The starting design was an antibody Fv directed at bacterial holo-[acyl-carrier-protein] synthase. All structures and outcomes here were computed, not measured, with each effect judged by comparing predicted interfaces.

Target: MIIGTGIDLVDIPRFERTLERTPRLLQRLFAPSERTLRLASLAARYAAKEALIKALGGSDGVHWTEIEIASEPSGRPVFVLSGSTAAVVAERGITSLHLSMSHDAGLATAFVVAEGAPL

Starting design: VH: QVQLVQSGAEVKKPGASVKVSCKASGYTFTDYFMNWVRQAPRQGLEWMGMIYAGSGVTRYAQKFKDRVTMTRDTSTSTVYMELSSLRSEDTAVYYCARDLQTTSPNAMDYWGQGTLVTVSS VL: DIVMTQTPLSLSVTPGQPASISCRSSESSLYSSRSFYLYWYLHKPGQPPQLLIYLLSRRYSGVPDRFSGSGSGTDFTLKISRVEAEDVGVYYCMQATYTSATFGGGTKVEIK

Here is the predicted structure of the unmutated complex.
């Protein structure tokens, strides 16, 4: 059963300016291993994390640095969650998260589907 | 430095309940899930469920969901697993195991020493 | 519920020779996330289980590089490039969701 969906679209140049203007935002949004990625990759991950929050129906108990985006050998993106964010997902009865990401023409986008059984 | 120390072996009669404790040290207890895994004689490992120490959220394997209760006490950094309506098939070594913080679901990096529960008449 | 089937049930290996353990999930996942949440544990006699591989192919800290995990869909493999005496024990695969986990039946590895 679909528990929720989320989509987000990020303007990459605007995202860059936001990172430049806001001290420590990079550290608040991204795990240490993510912080050296190219701008387009950071924007896509930002979109993915926003889309996840939308699929969860809100940000209560969600910490952005607890959301990692990893790649399968095929190149397909997957979420790796930890801490209170993983607890929120478990509390909602979500058994699977599906993620698709793309960037082109100065935009990054992500789409998330959450599956499971509501409690 | 991470340590999970479990309560001692127990002998129970069929129909009774058992409550096994797992005291954690060497890390921030409330940031991690704790899993319970058992092994019956001549059997493989069997996942029973998990609890997030921060909020107390639980998830149980379907096989145990009607008989198992997991709780925690943040003041003592201890999780508990209670299994009710015991049967001889519940004779096993019961392990607590901490979730690896960088993964969910269920990579278990540190394990307790195990607790033997024997169910006999 | 997912059933994880391991083959072989046991291996007897000459030291220095390779070993390969297979694990198959009963549920074909078109969802890539389930294939990614695959783990390998070693249960040595007299010790608690220990984590070897997490998230399909990532080696846990301190695990020698002779251990490697791979797979996709429903078929997964743990390879040991050169088996050593310390590798004796029962190996378990485990597949997980955000709310559950299932172990395979185990594969006993012995030294000849």
């Amino acid at each position: 059963m679909i528990i929720g969906t989320g989509i987000d679209l990020v303007d990459i140049p605007r995202f860059e300016r936001t990172l430049e203007r806001t001290p420590r935002l990079l550290q608040r949004l991204f795990a240490p291993s993510e912080r050296t990625l190219r701008l387009a990759s950071l924007a896509a991950r930002y979109a993915a994390k926003e889309a996840l929050i939308k699929a969860l129906g809100g940000s209560d108990g969600v910490h952005w640095t607890e959301i990692e985006i990893a790649s399968e050998p095929s190149g397909r993106p997957v979420f790796v969650l930890s801490g209170s964010t993983a607890a929120v997902v478990a509390e909602r009865g979500i058994t699977s998260l599906h993620l698709s990401m793309s960037h082109d023409a100065g935009l990054a986008t992500a789409f998330v589907v959450a599956e499971g059984a509501p409690l | 430095q991470v340590q999970l120390v479990q309560s001692g072996a127990e002998v129970k009669k069929p129909g009774a309940s058992v409550k096994v404790s797992c005291k954690a040290s060497g890390y921030t207890f409330t940031d991690y899930f704790m899993n319970w895994v058992r092994q019956a004689p001549r059997q493989g490992l069997e996942w029973m469920g998990m609890i997030y120490a921060g909020s107390g959220v639980t998830r149980y394997a379907q096989k145990f969901k009607d008989r198992v209760t997991m709780t925690r006490d943040t003041s003592t950094s201890t999780v508990y697993m209670e299994l009710s309506s015991l049967r001889s098939e519940d004779t096993a070594v019961y392990y607590c195991a901490r979730d690896l913080q960088t993964t969910s679901p269920n990579a278990m990096d540190y394990w307790g020493q195990g607790t033997l529960v024997t169910v006999s008449s | 519920d997912i059933v994880m089937t391991q083959t072989p049930l046991s291996l007897s290996v000459t030291p220095g020779q390779p070993a390969s353990i297979s694990c198959r999930s009963s549920e074909s996942s078109l969802y890539s996330s389930r294939s990614f949440y695959l783990y390998w544990y070693l249960h040595k006699p007299g010790q608690p289980p220990q984590l070897l591989i997490y998230l399909l192919s990532r080696r846990y800290s301190g695990v020698p590089d002779r251990f490697s995990g791979s797979g996709s869909g429903t078929d997964f493999t743990l390879k040991i490039s050169r088996v050593e005496a310390e590798d004796v024990g029962v190996y378990y695969c485990m597949q997980a969701t955000y709310t559950s986990a299932t172990f395979g039946g185990g594969t006993k590895v012995e030294i000849k």

Numbering runs sequentially along each chain. Binder residues are marked VH or VL, and unmarked residues belong to the target.

VH F33, VH Y52, VH V57 and VH R59 lay along the target helix spanning S84 to E91, while CDR-H3 met V80, L81 and S82. On the neighbouring strands, VL F36 covered A70, E72 and V78, and VL Y37 hydrogen-bonded to the F79 backbone. VL Y98 nestled among L81, V89, S96 and L97.

The first mutant combined VH M108→K, VL F36→L and VL Y98→F, and its predicted engagement of the target improved on the start. Lacking the tyrosine hydroxyl, VL F98 gave up a hydrogen bond to the F79 backbone but stayed against L81, V89, S96 and L97, a largely nonpolar patch suited to a phenyl ring. The smaller VL L36 kept E72 and V78 but left A70, and VL S35 gained a hydrogen bond to E72. VH 108 had no lasting target contact in either form. No single swap could be credited, and all three were carried forward in the reference, meaning the best design so far.

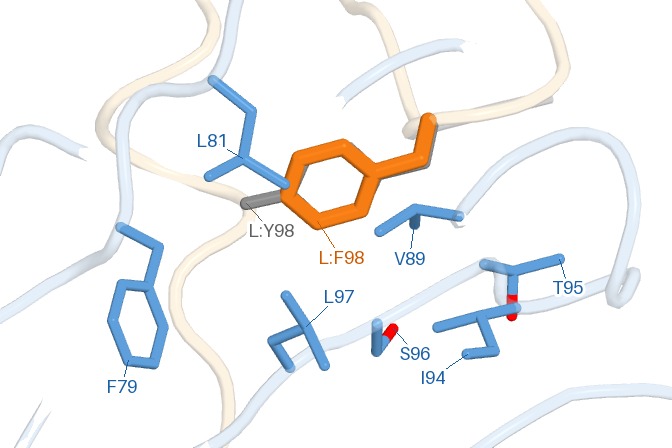
VL Y98→F beside target F79, L81, V89 and L97, with the old side chain gray, the new one orange and target residues blue. Each close-up shows one of several predicted models, with close polar atoms joined by dashes; some don't hold up in repeat predictions, and the text doesn't count them.

Carrying VH T102→H, VL S33→L and VL Y37→V, the binder had a far weaker predicted interaction than the reference and could not be placed reliably. VH T102 had only grazed S82, but VL S33 and VL Y37 had hydrogen-bonded to the backbones of L97 and F79. Leucine and valine side chains cannot make such bonds, which may explain the loss.

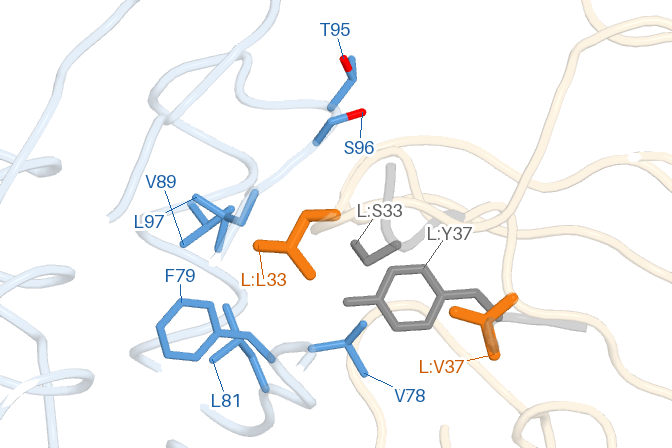
VL S33→L and VL Y37→V, overlaid on the earlier pose, near target V78, F79 and L97.

For VH T58→A, VL S29→L and VL L30→V, the model expected binding to fall. VL 29 lost a faint touch on R76, and VL S35 now bonded to E72 through its backbone instead of its hydroxyl. VL 30 kept its backbone bond to R76, and VH 58 stayed out of steady contact. These small shifts offered no clear cause.

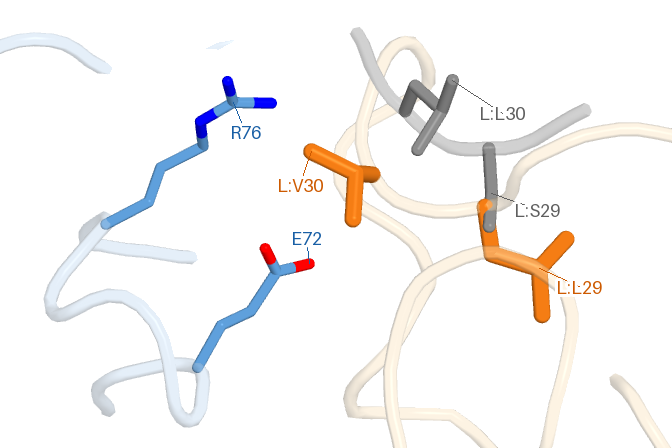
VL L30→V and VL S29→L near target E72 and R76.

With VL S32→Y, VL L55→N and VL F98→V, predicted engagement was greatly reduced, and no dependable pose emerged. In the reference, the VL S32 backbone bonded to R76 and VL L55 rested on V80. Asparagine is a polar partner for that valine, and VL V98 may have been too short to span the patch between L81 and L97.

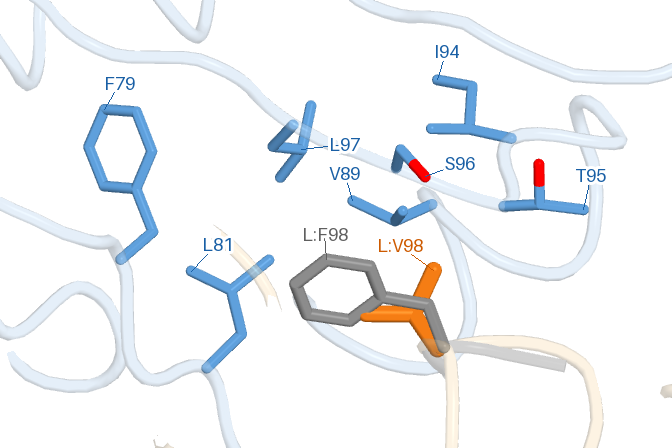
VL F98→V among target L81, V89, S96 and L97.

Bearing VL S32→D, VL L36→H and VL F98→Q, the Fv was modelled as binding far more weakly, with its position uncertain. Besides adding a charge where the backbone had held R76, this mutant replaced the nonpolar partners of V78, V89 and L97 with polar ones. Burying such groups without hydrogen bonds is costly and plausibly contributed.

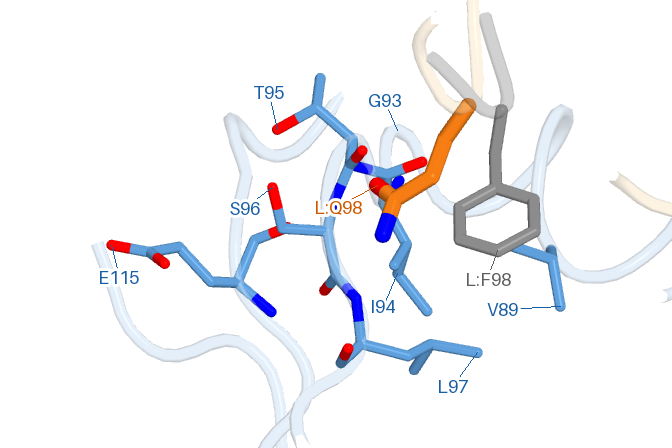
VL F98→Q, overlaid on the earlier pose, near target V89, S96 and L97.

For VH L100→P, VH S104→N and VL R34→P, binding was expected to rise, and this mutant became the reference. VL 34 exchanged a hydrogen bond with S96 for nonpolar contact with V78. Neither VH position touched the target steadily before or after. Elsewhere, VH V57 reached A87, VH T103 bonded to S82 and the VL S35 backbone bonded to E72, while VH R59 lost its bond to E91 and CDR-L3 shed some packing. Proline restricts the backbone, so the loops may have been steadied in a useful shape.

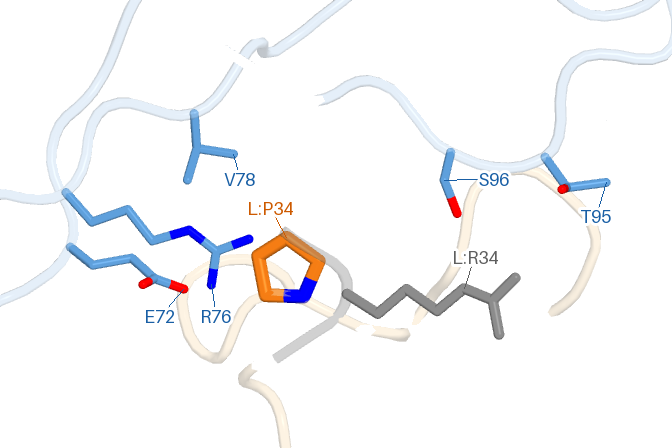
VL R34→P near target V78, T95 and S96.

The effect of VL P34→R, VL L36→F and VL F98→Y, all returns to starting residues, was reduced predicted engagement. VL Y98 regained its bond to F79, and VL F36 spread over A70, E72, V78 and V80. However, VL R34 left V78 and merely brushed T95, and VL S35 lost its backbone bond to E72. The fit of CDR-L1 seemed to matter more than the added contacts.

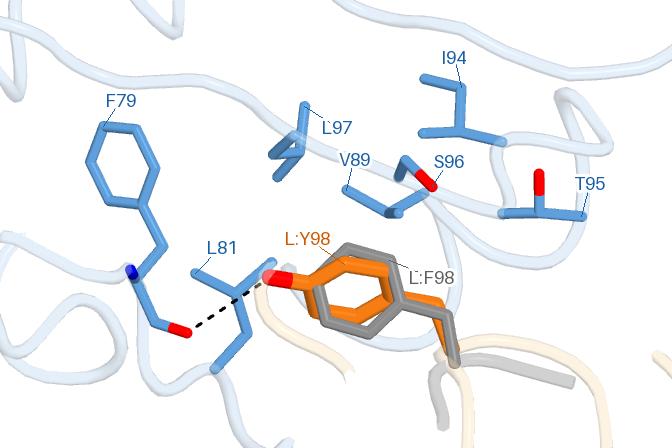
VL F98→Y beside target F79, L81, V89 and L97.

Carrying VL F98→R alone, the binder formed a far weaker predicted interaction, with no trustworthy placement. The phenyl ring had lain against V89, T95, S96 and L97. This swap isolated the position and suggested that the patch could not accommodate a long, charged side chain.

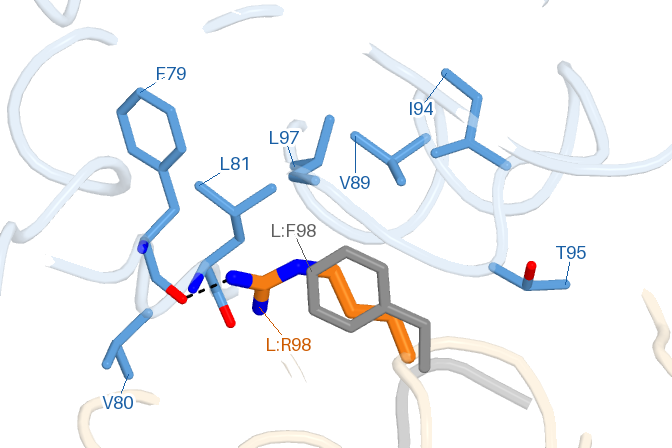
VL F98→R among target L81, V89, T95 and L97.

For VH R59→M, VL R58→Y and VL F98→I, the model expected binding roughly to hold, and the reference stayed. VL I98 kept the ring's partners, suggesting that a sizeable aliphatic group could serve there. VH M59 rested on A90 as arginine had. VL 58 lost its salt bridge to E68, perhaps offset by VH T103 reaching E68 and the VL S32 backbone bonding to S96.

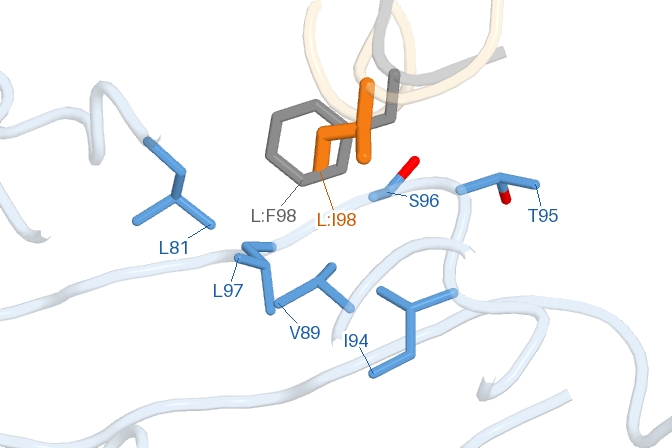
VL F98→I among target V89, T95, S96 and L97.

With VH Y52→W, VL S35→Y and VL L36→S, predicted engagement dropped sharply and the pose was unresolved. VH Y52 had fitted against G83, S84 and A87 and bonded to the S84 backbone, an arrangement that bulkier tryptophan might not reproduce. The VL swaps also removed the small serine that bonded to E72 and the leucine covering V78, so any of the three could have been responsible.

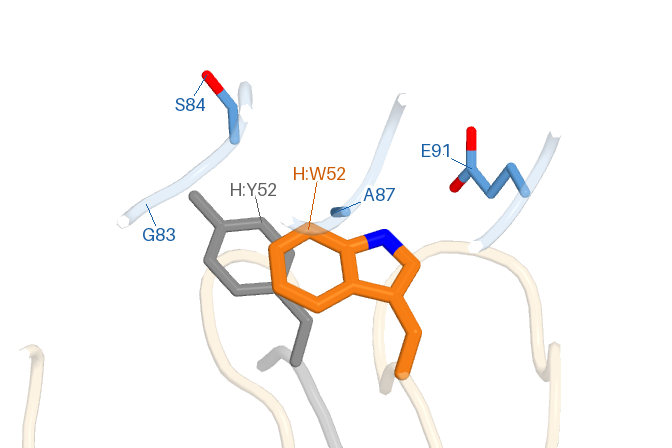
VH Y52→W beside target G83, S84 and A87.

Bearing VH F33→I, VH S55→R and VH T103→R, the Fv was predicted to bind far more weakly than the reference. VH R55 turned a hydrogen bond with E91 into a salt bridge. Yet VH I33 lost the ring's contact with A86 and A87, VH V57 left A87, and VH R103 kept E66 but gave up V80 and S82. The new charge pair apparently could not repay those losses.

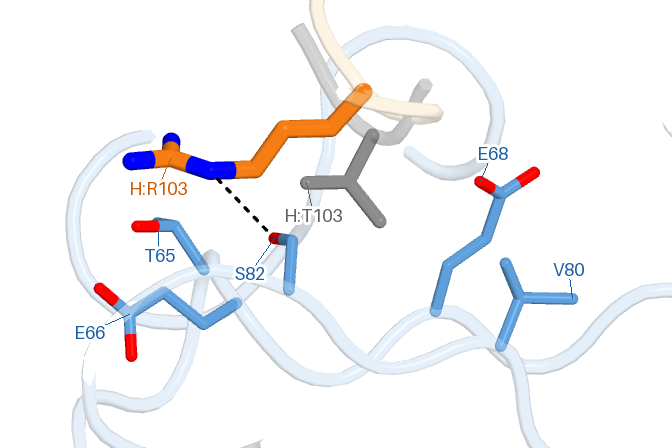
VH T103→R near target E66, V80 and S82.

For VH S55→V, VH T102→L and VH T103→E, binding was expected to stay about level, leaving the reference in place. Where threonine had skimmed E68 and V80, VH L102 settled across E66 to E68 and V80 to S82. In exchange, VH V55 lost the hydrogen bond to E91, and VH E103 moved from V80 and S82 to T65, close to the like charge of E66. Gains and losses may have cancelled.

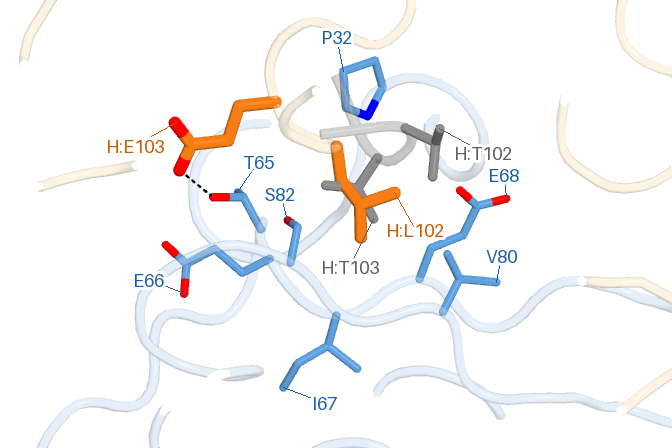
VH T103→E and VH T102→L near target T65, E66, V80 and S82, with the old binder overlaid on the new pose.

The effect of VH F33→Y, VH R59→Y and VH T103→N was much poorer predicted engagement, without a reliable pose. The first two positions had lain on A86, A87 and A90, whose methyl groups offer a hydroxyl no partner. VH T103 had combined packing on E66 and V80 with a bond to S82, a dual role that asparagine may fill poorly.

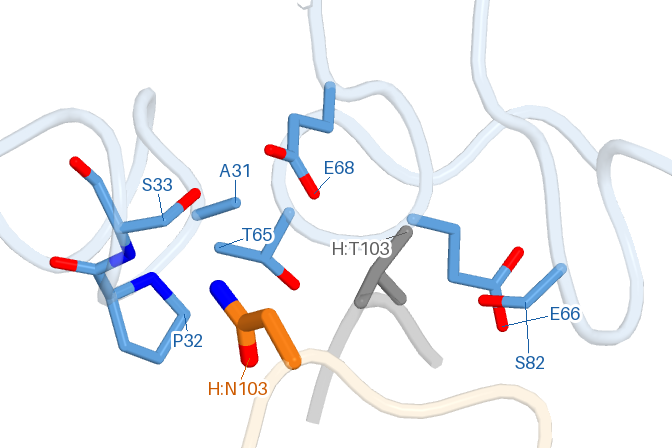
VH T103→N, overlaid on the earlier pose, near target T65, E66 and S82.

Carrying VH R59→W, the binder had a weaker modelled interaction than the reference. Tryptophan touched E91 as well as A90, and VL picked up contacts with I94 and S96, but VH V57 came away from A87. The broad ring may have disturbed the seating of CDR-H2 on the helix.

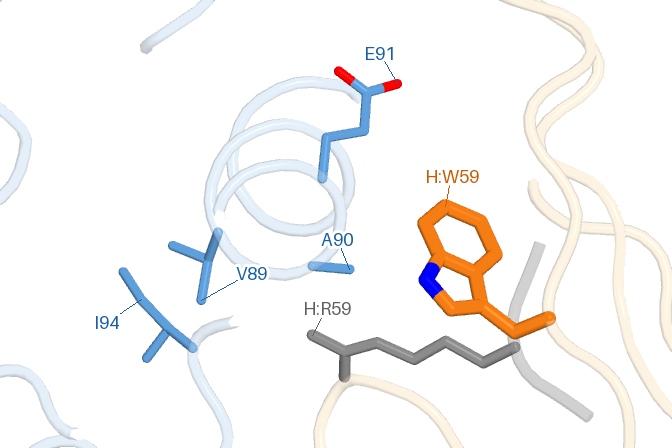
VH R59→W beside target A90 and E91.

For VH A107→S, the model expected binding to rise, making this mutant the reference. Neither residue contacted the target steadily, but VH T103 gained packing against L81 and S82, as did VL L30 against R76. The benefit was presumably indirect, perhaps through the shape of CDR-H3.

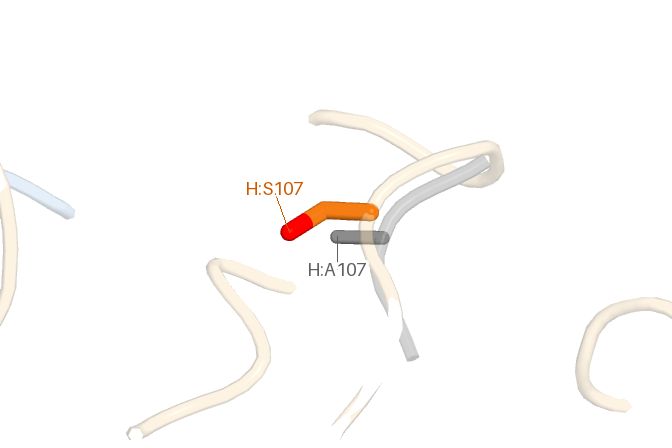
VH A107→S, with no target residue near enough to draw.

With VL L36→P, predicted engagement was greatly reduced. Leucine had touched A70 and V78 and bonded to E72 through its backbone, whereas proline kept only V78. Its lack of an amide hydrogen probably cost that bond. VH T103 also lost packing against E66, L81 and S82, suggesting a wider shift.

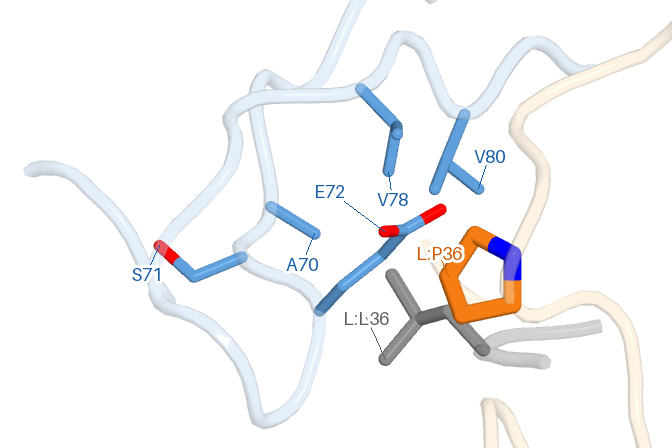
VL L36→P near target A70, E72 and V78.

Bearing VL Y31→N, the Fv roughly matched the reference in predicted binding, and the swap was not kept. Both side chains lay against H98, so that contact did not appear to need an aromatic ring.

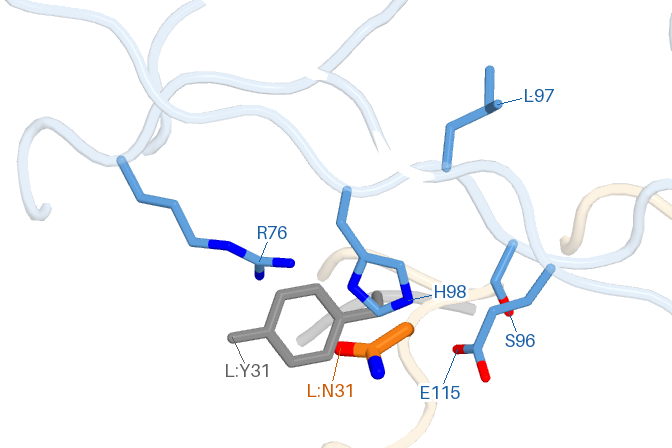
VL Y31→N near target S96, L97 and H98.

The best design overall was the VH A107→S mutant, which also carried VH L100→P, VH S104→N, VH M108→K, VL R34→P, VL F36→L and VL Y98→F. It was predicted to bind far better than the start, with a confidently modelled interface.

Final design: VH: QVQLVQSGAEVKKPGASVKVSCKASGYTFTDYFMNWVRQAPRQGLEWMGMIYAGSGVTRYAQKFKDRVTMTRDTSTSTVYMELSSLRSEDTAVYYCARDPQTTNPNSKDYWGQGTLVTVSS VL: DIVMTQTPLSLSVTPGQPASISCRSSESSLYSSPSLYLYWYLHKPGQPPQLLIYLLSRRYSGVPDRFSGSGSGTDFTLKISRVEAEDVGVYYCMQATFTSATFGGGTKVEIK

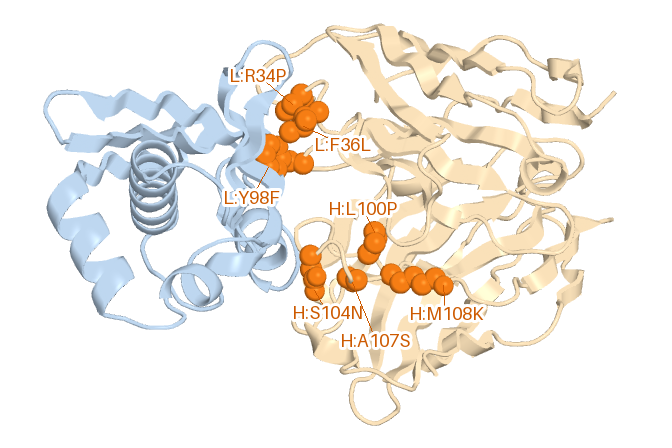
The final complex, with the target pale blue, the binder pale orange and side chains that differ from the start as orange spheres.

On the target's strands, the predictions favored a sizeable hydrophobic residue at VL 98, with phenylalanine retained and isoleucine apparently tolerated. They favored VL P34 and VL L36 over V78, flanked by hydrogen bonds from VL S35 to E72 and VL Y37 to F79. On the helix, the preferred set was aromatic VH F33 and VH Y52 with a flexible side chain at VH 59, while compact, polar VH T103 linked V80 and S82. Much of this rested on grouped swaps. Single swaps supported serine at VH 107, allowed latitude at VL 31, and argued against arginine at VL 98, proline at VL 36 and tryptophan at VH 59.